# Shaping a nanobody against a cyclophilin-like domain

The target is a cyclophilin-like domain-containing protein, and the binder is a 112-residue nanobody. All structures and binding effects described here are computed, not measured.

Target sequence: MKLTINGNEFQCTLENNDTAKALLDKLPLTITMNELNGNEKYYNFKERFPTKSQRMSKIYEGEIMLYQNNCLVLFYETFNSGYSYTKIGKISNTENLKAAVGSDDVTVTISK

Starting nanobody: EVQLVESGGGLVQAGGSLRLSCVASGIIVSKRALAWYRQPPGNERDWVATIKYGIAEYADSVKGRFTVSRDNAKNTLYLQMNSLEPEDTATYYCWDYGTDIWGQGTLVTVSS

Numbering is sequential along each chain, not by an antibody scheme.

The nanobody's CDR2 loop makes most of the contact. Its Tyr53 nestles among target Leu36, Glu40, Tyr42, Tyr67, Cys71, Val73 and Tyr85, hydrogen-bonding to Glu40 and Tyr85 and, through its backbone, to Asn44. Nearby, binder Lys52 pairs with target Glu40, and binder Glu57 hydrogen-bonds to target Tyr67 and Gln68. CDR1 lies along target Asn37, with its Lys31 forming a salt bridge to Asp104. From CDR3, Tyr97 rests against target Tyr83.

Each candidate is made from, and compared with, the best design so far, called the reference.

## 1. R32E/Y53L

R32E/Y53L is a poorer predicted binder. In the reference, binder Arg32 leans on target Asn37, while Tyr53 supplies a ring and a hydroxyl that leucine lacks. The candidate has no reliable pose, so neither replacement can be singled out.

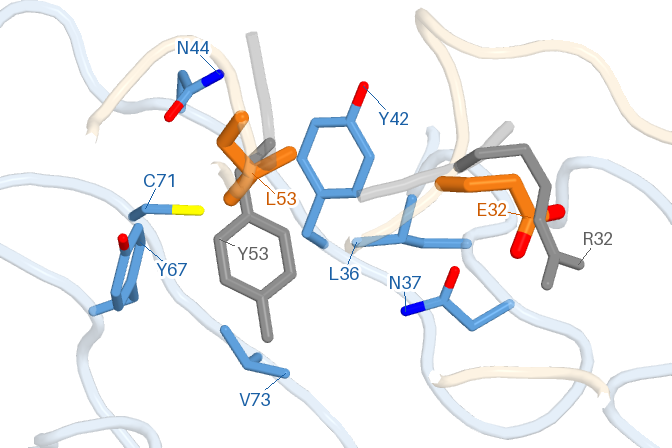
R32E/Y53L near target Asn37, Tyr42 and Tyr67, with old side chains gray, new ones orange and target residues blue. The close-ups each come from a single predicted structure, whose polar contacts are dashed; some don't hold up in repeat predictions, and the text doesn't count them.

## 2. A33V/Y97R

A33V/Y97R is predicted to be harmless, though no better, and the reference stays. Binder Ala33 normally makes a backbone hydrogen bond to target Asn37, and Tyr97 contacts target Tyr83 and the Asn80 backbone. The new pose is uncertain, making this weak evidence that either replacement is tolerated.

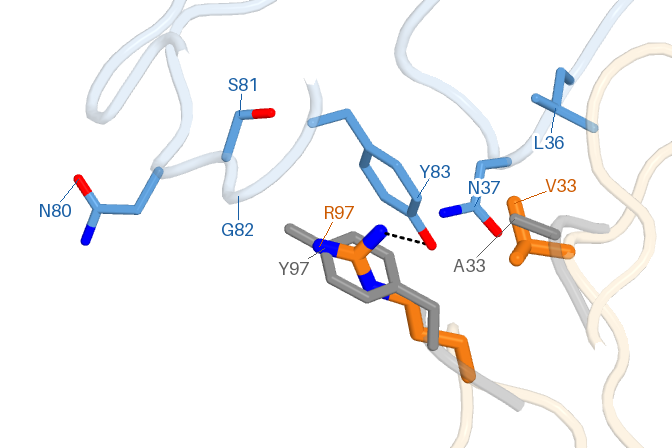
A33V/Y97R beside target Asn37, Asn80 and Tyr83.

## 3. R32D/Y53D

R32D/Y53D is expected to be a weaker binder, and its placement is unresolved. If it sat as before, binder Asp53 would put a short, negative side chain in a largely hydrophobic pocket beside target Glu40. The charge reversal at 32 may also contribute.

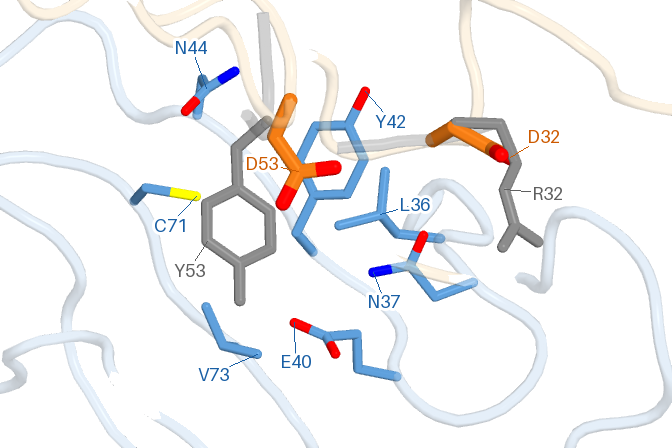
R32D/Y53D laid onto the reference pose, near target Asn37, Glu40 and Tyr42.

## 4. Y53H/G54D

The pair Y53H/G54D is predicted to be harmful. Histidine is a smaller, more polar ring than tyrosine, and aspartate adds charge where binder Gly54 only grazes target Tyr42. Either could disturb CDR2, but no dependable pose emerges to show how.

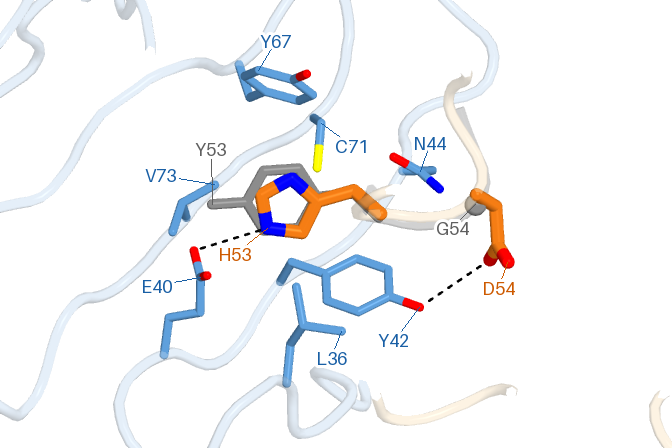
Y53H/G54D near target Glu40, Tyr42 and Tyr67.

## 5. G98A

G98A is predicted to be very helpful and becomes the reference. Binder Gly98 has no steady contact, whereas alanine's methyl group reaches target Asn37. It probably fills a small gap, and may also stiffen CDR3. The gain comes despite the loss of the salt bridge between binder Lys52 and target Glu40.

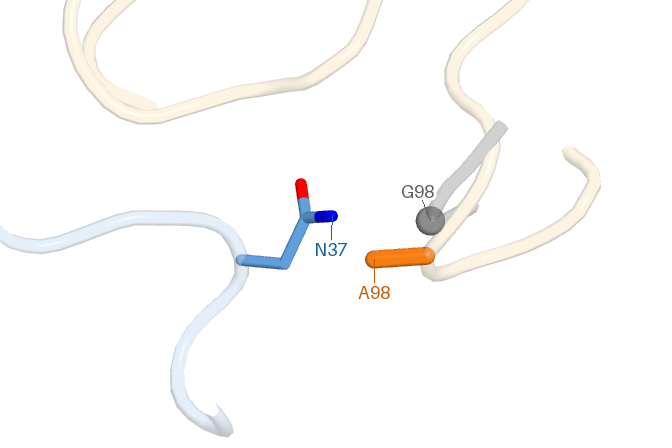
G98A next to target Asn37.

## 6. A33F/Y53F

A33F/Y53F is a much poorer predicted binder, with no trustworthy pose. Phenylalanine at binder position 53 lacks the hydroxyl for bonding to target Glu40 and Tyr85. At 33, it adds considerable bulk where the backbone meets target Asn37, which could crowd that approach.

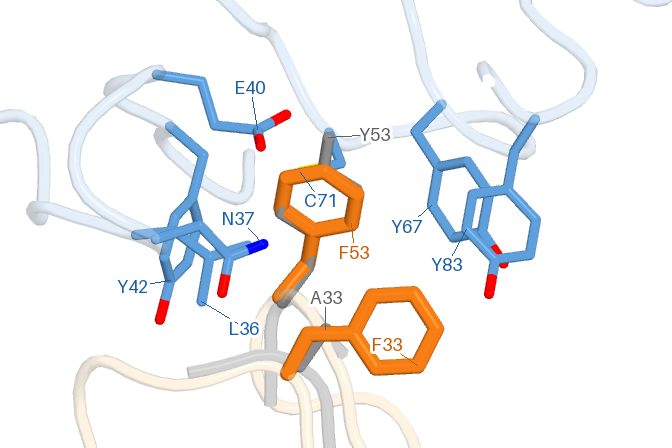
A33F/Y53F near target Asn37, Glu40 and Tyr83.

## 7. K52R/Y53F

K52R/Y53F is expected to be a weaker binder. Binder Arg52 adds target Leu36 and Tyr67 to lysine's contact with Tyr83. Binder Phe53 keeps all of tyrosine's packing but loses the hydrogen bonds to target Glu40 and Tyr85. That suggests the hydroxyl matters, although arginine may share the cost.

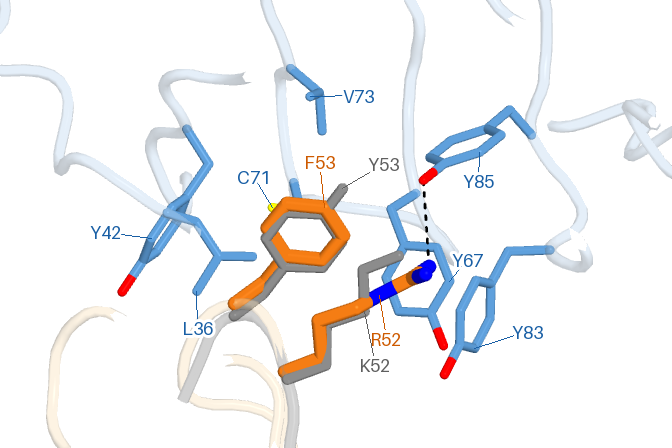
K52R/Y53F among target Leu36, Tyr67, Tyr83 and Tyr85.

## 8. K31E/G54S

Predictions make K31E/G54S very harmful. In the reference, binder Lys31 lies against target Glu35 and pairs with Asp104, so glutamate would plausibly be repelled by both. With no settled pose, and binder Gly54 also replaced, that remains an inference.

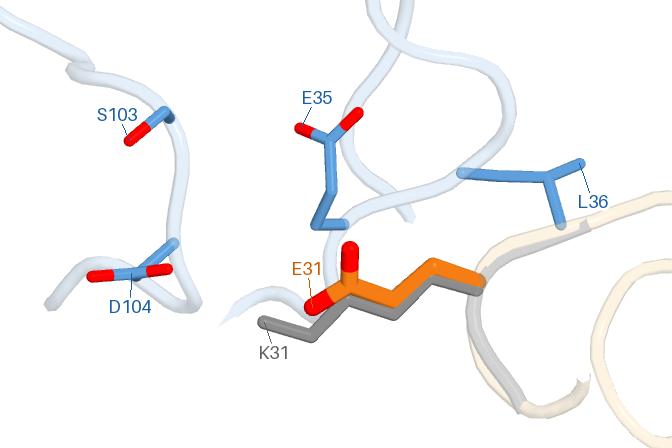
K31E near target Glu35 and Asp104.

## 9. G54T/I55L

G54T/I55L is expected to be a far weaker binder. Binder Ile55 normally touches target Tyr67 and Gln68, and Gly54 may allow a backbone shape that branched threonine resists. The candidate cannot be placed reliably, so contacts offer no explanation.

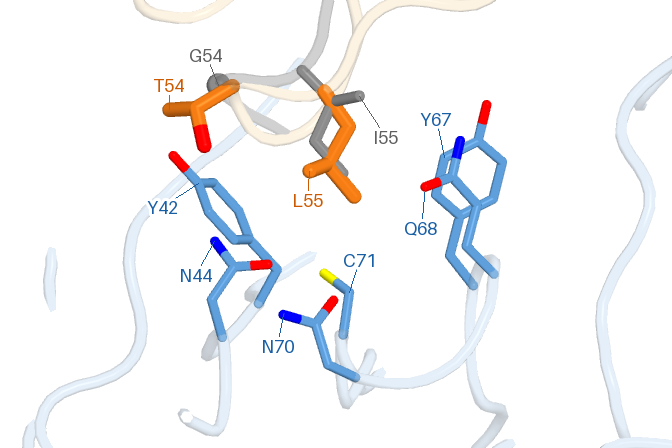
G54T/I55L near target Tyr42, Tyr67 and Gln68.

## 10. Y97L/A98E

Y97L/A98E is a much poorer predicted binder. Binder Leu97 still meets target Tyr83, but loses tyrosine's hydrogen bonds to the backbone of Asn80 and Gly82. Binder Glu98 only brushes target Asn37 and Asn39, giving up alanine's close fit. Both losses probably loosen CDR3.

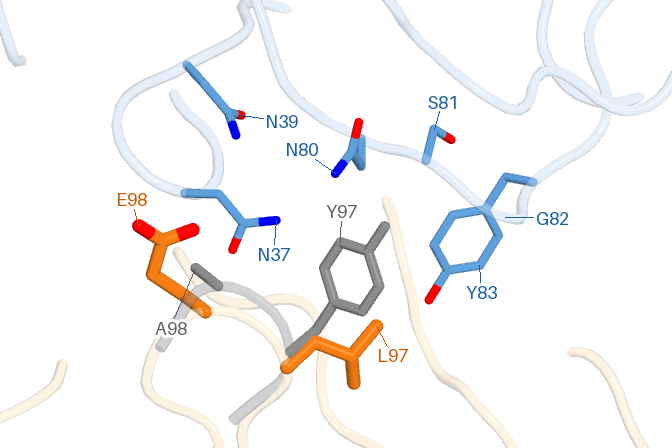
Y97L/A98E beside target Asn37, Asn80, Gly82 and Tyr83.

## 11. K31R/I55L

K31R/I55L is predicted to be harmful. Binder Arg31 retains lysine's interactions with target Glu35, Asn37 and Asp104, and Leu55 still touches target Tyr67 and Gln68. The unchanged contacts do not explain the decline.

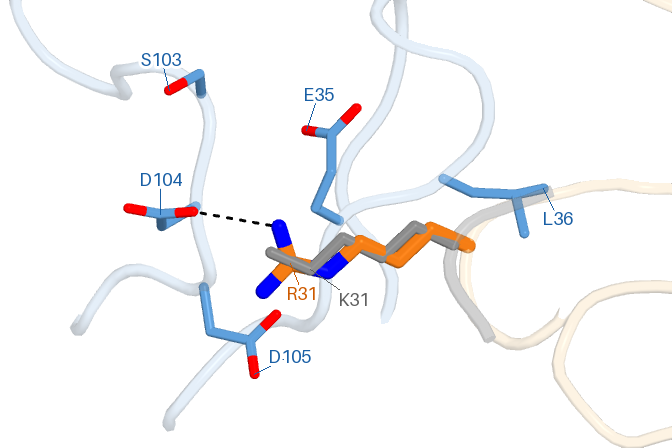
K31R near target Glu35, Asp104 and Asp105.

## 12. K52I/T99S

K52I/T99S is expected to be a much stronger binder, and both replacements enter the reference. Binder Lys52, already without its salt bridge, touches only target Tyr83, while isoleucine also reaches Leu36 and Tyr67. Arginine reaches them too in candidate 7, so the advantage may lie in bringing no charge to this hydrophobic patch. Binder position 99 has no steady contact before or after, but an indirect contribution cannot be excluded.

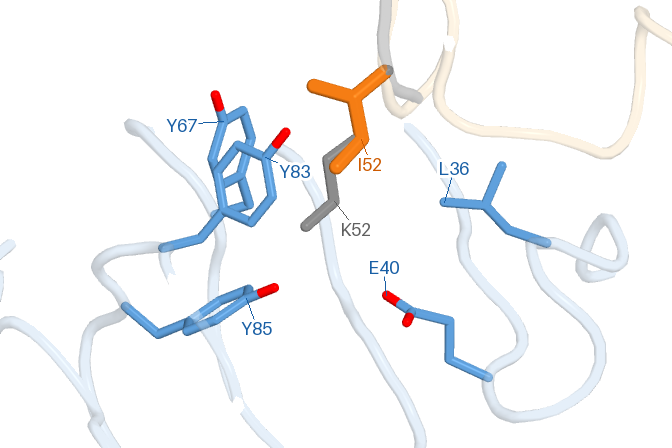
K52I among target Leu36, Tyr67 and Tyr83.

## 13. Y53D/A98Q

Y53D/A98Q is predicted to be very harmful and yields no convincing pose. Aspartate again replaces the binder's pocket-filling tyrosine, while glutamine is longer and more polar than the alanine against target Asn37. Both changes plausibly spoil a close fit.

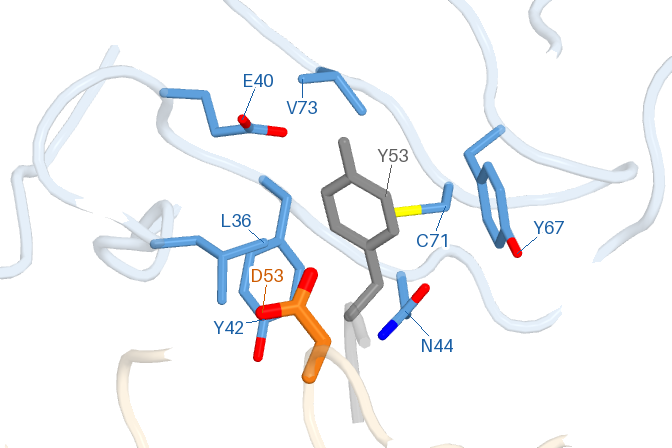
Y53D laid onto the reference pose, among target Glu40, Tyr42 and Val73.

## 14. Y53W/E57D

Y53W/E57D is a far poorer predicted binder. Binder Trp53 gains target Tyr83 and still hydrogen-bonds to Glu40, but loses the Val73 contact and the bond to Tyr85. The shorter binder Asp57 no longer reaches target Tyr67 or Gln68. Binder Ile52 and Ile55 also lose touch with Tyr67, and Tyr97 loses its bond to target Gly82.

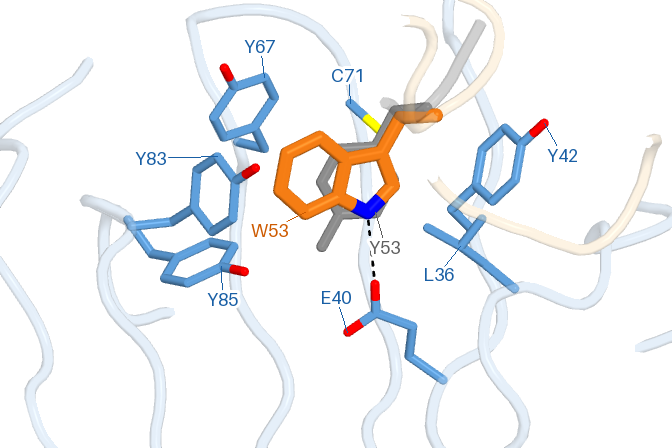
Y53W among target Glu40, Tyr67, Tyr83 and Tyr85.

## 15. Y53W

Y53W alone is expected to be a much weaker binder. Again the ring trades target Val73 for Tyr83 and loses the Tyr85 hydrogen bond, while binder Ile52 parts from target Tyr67. This replacement is thus enough for a large predicted loss, probably because the wider ring cannot sit as tyrosine does.

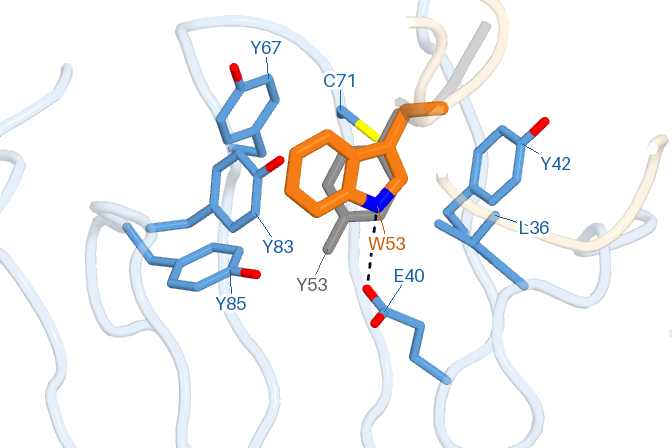
Y53W near target Leu36, Tyr42, Tyr83 and Tyr85.

## 16. I52F/I55M

I52F/I55M is predicted to be harmful. Binder Phe52 touches the same target residues as isoleucine, so its bulk brings no new partner. Binder Met55 merely skims target Tyr67, which isoleucine contacts firmly, and Tyr97 loses its bond to target Gly82. Compact, branched side chains may fit this part of CDR2 better.

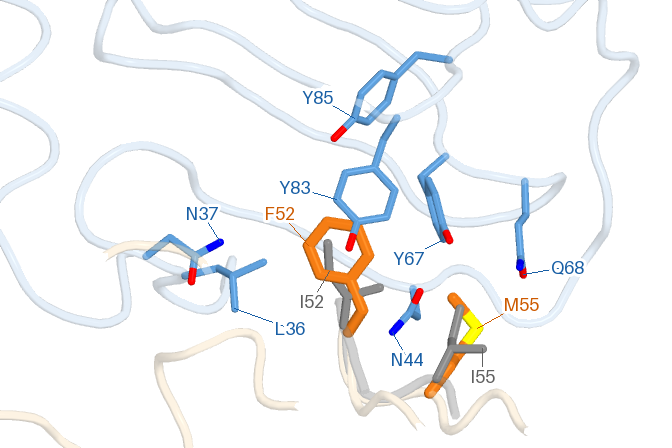
I52F/I55M near target Leu36, Tyr67, Gln68 and Tyr83.

## 17. S30R/E57Y

S30R/E57Y is a better predicted binder, and both replacements are kept. Binder Ser30 has no steady contact, but arginine forms salt bridges with target Asp104 and Asp105. Binder Tyr57 preserves glutamate's hydrogen bonds to target Tyr67 and Gln68. Meanwhile, binder Ile52 loses target Leu36 and Tyr67, and Ile55 also loses Tyr67. The new charge pairing is a likely source of the gain, though neither replacement is tested alone.

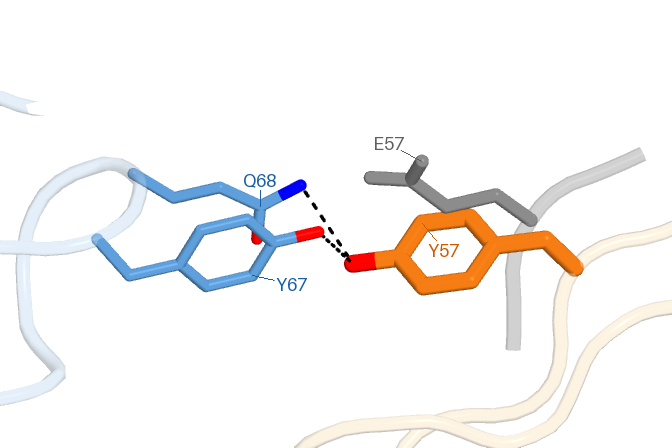
E57Y beside target Tyr67 and Gln68.

## What this target wants

The best design is candidate 17, carrying S30R/K52I/E57Y/G98A/T99S. It is a far better predicted binder than the start, with a confidently modelled interface.

Final nanobody: EVQLVESGGGLVQAGGSLRLSCVASGIIVRKRALAWYRQPPGNERDWVATIIYGIAYYADSVKGRFTVSRDNAKNTLYLQMNSLEPEDTATYYCWDYASDIWGQGTLVTVSS

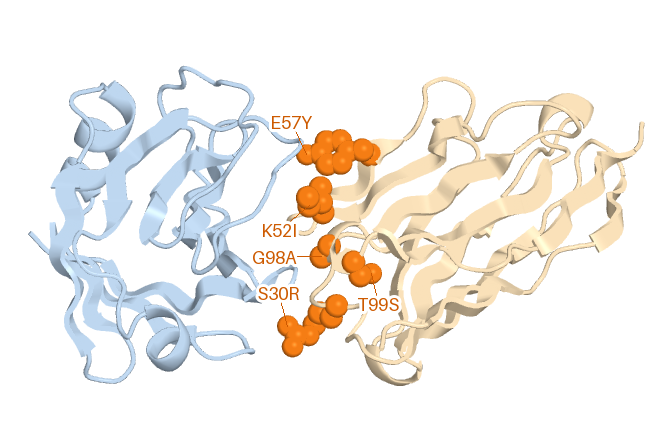
The final complex, with the target pale blue, the binder pale orange and side chains that differ from the start as orange spheres.

The predictions favor tyrosine at binder position 53, with its ring in the pocket around target Leu36, Tyr42, Tyr67, Cys71 and Val73 and its hydroxyl bonded to Glu40 and Tyr85. Every candidate replacing it fares worse, although only tryptophan is tested alone.

In CDR3, they favor a small alanine at 98 against target Asn37, and tyrosine at 97 to meet target Tyr83 and the nearby backbone. In CDR1, they favor positive Arg30 and Lys31 facing the target's Asp104 and Asp105, with binder residues 31 and 33 holding Asn37 through backbone bonds. In CDR2, they favor an uncharged isoleucine at 52 against target Tyr83, and a side chain at 57 long enough to hydrogen-bond to target Tyr67 and Gln68.

On the weaker evidence of paired replacements, they argue against acidic residues at binder positions 31, 32 and 53, a large ring at 33, long polar side chains at 98, and replacing Gly54 or Ile55.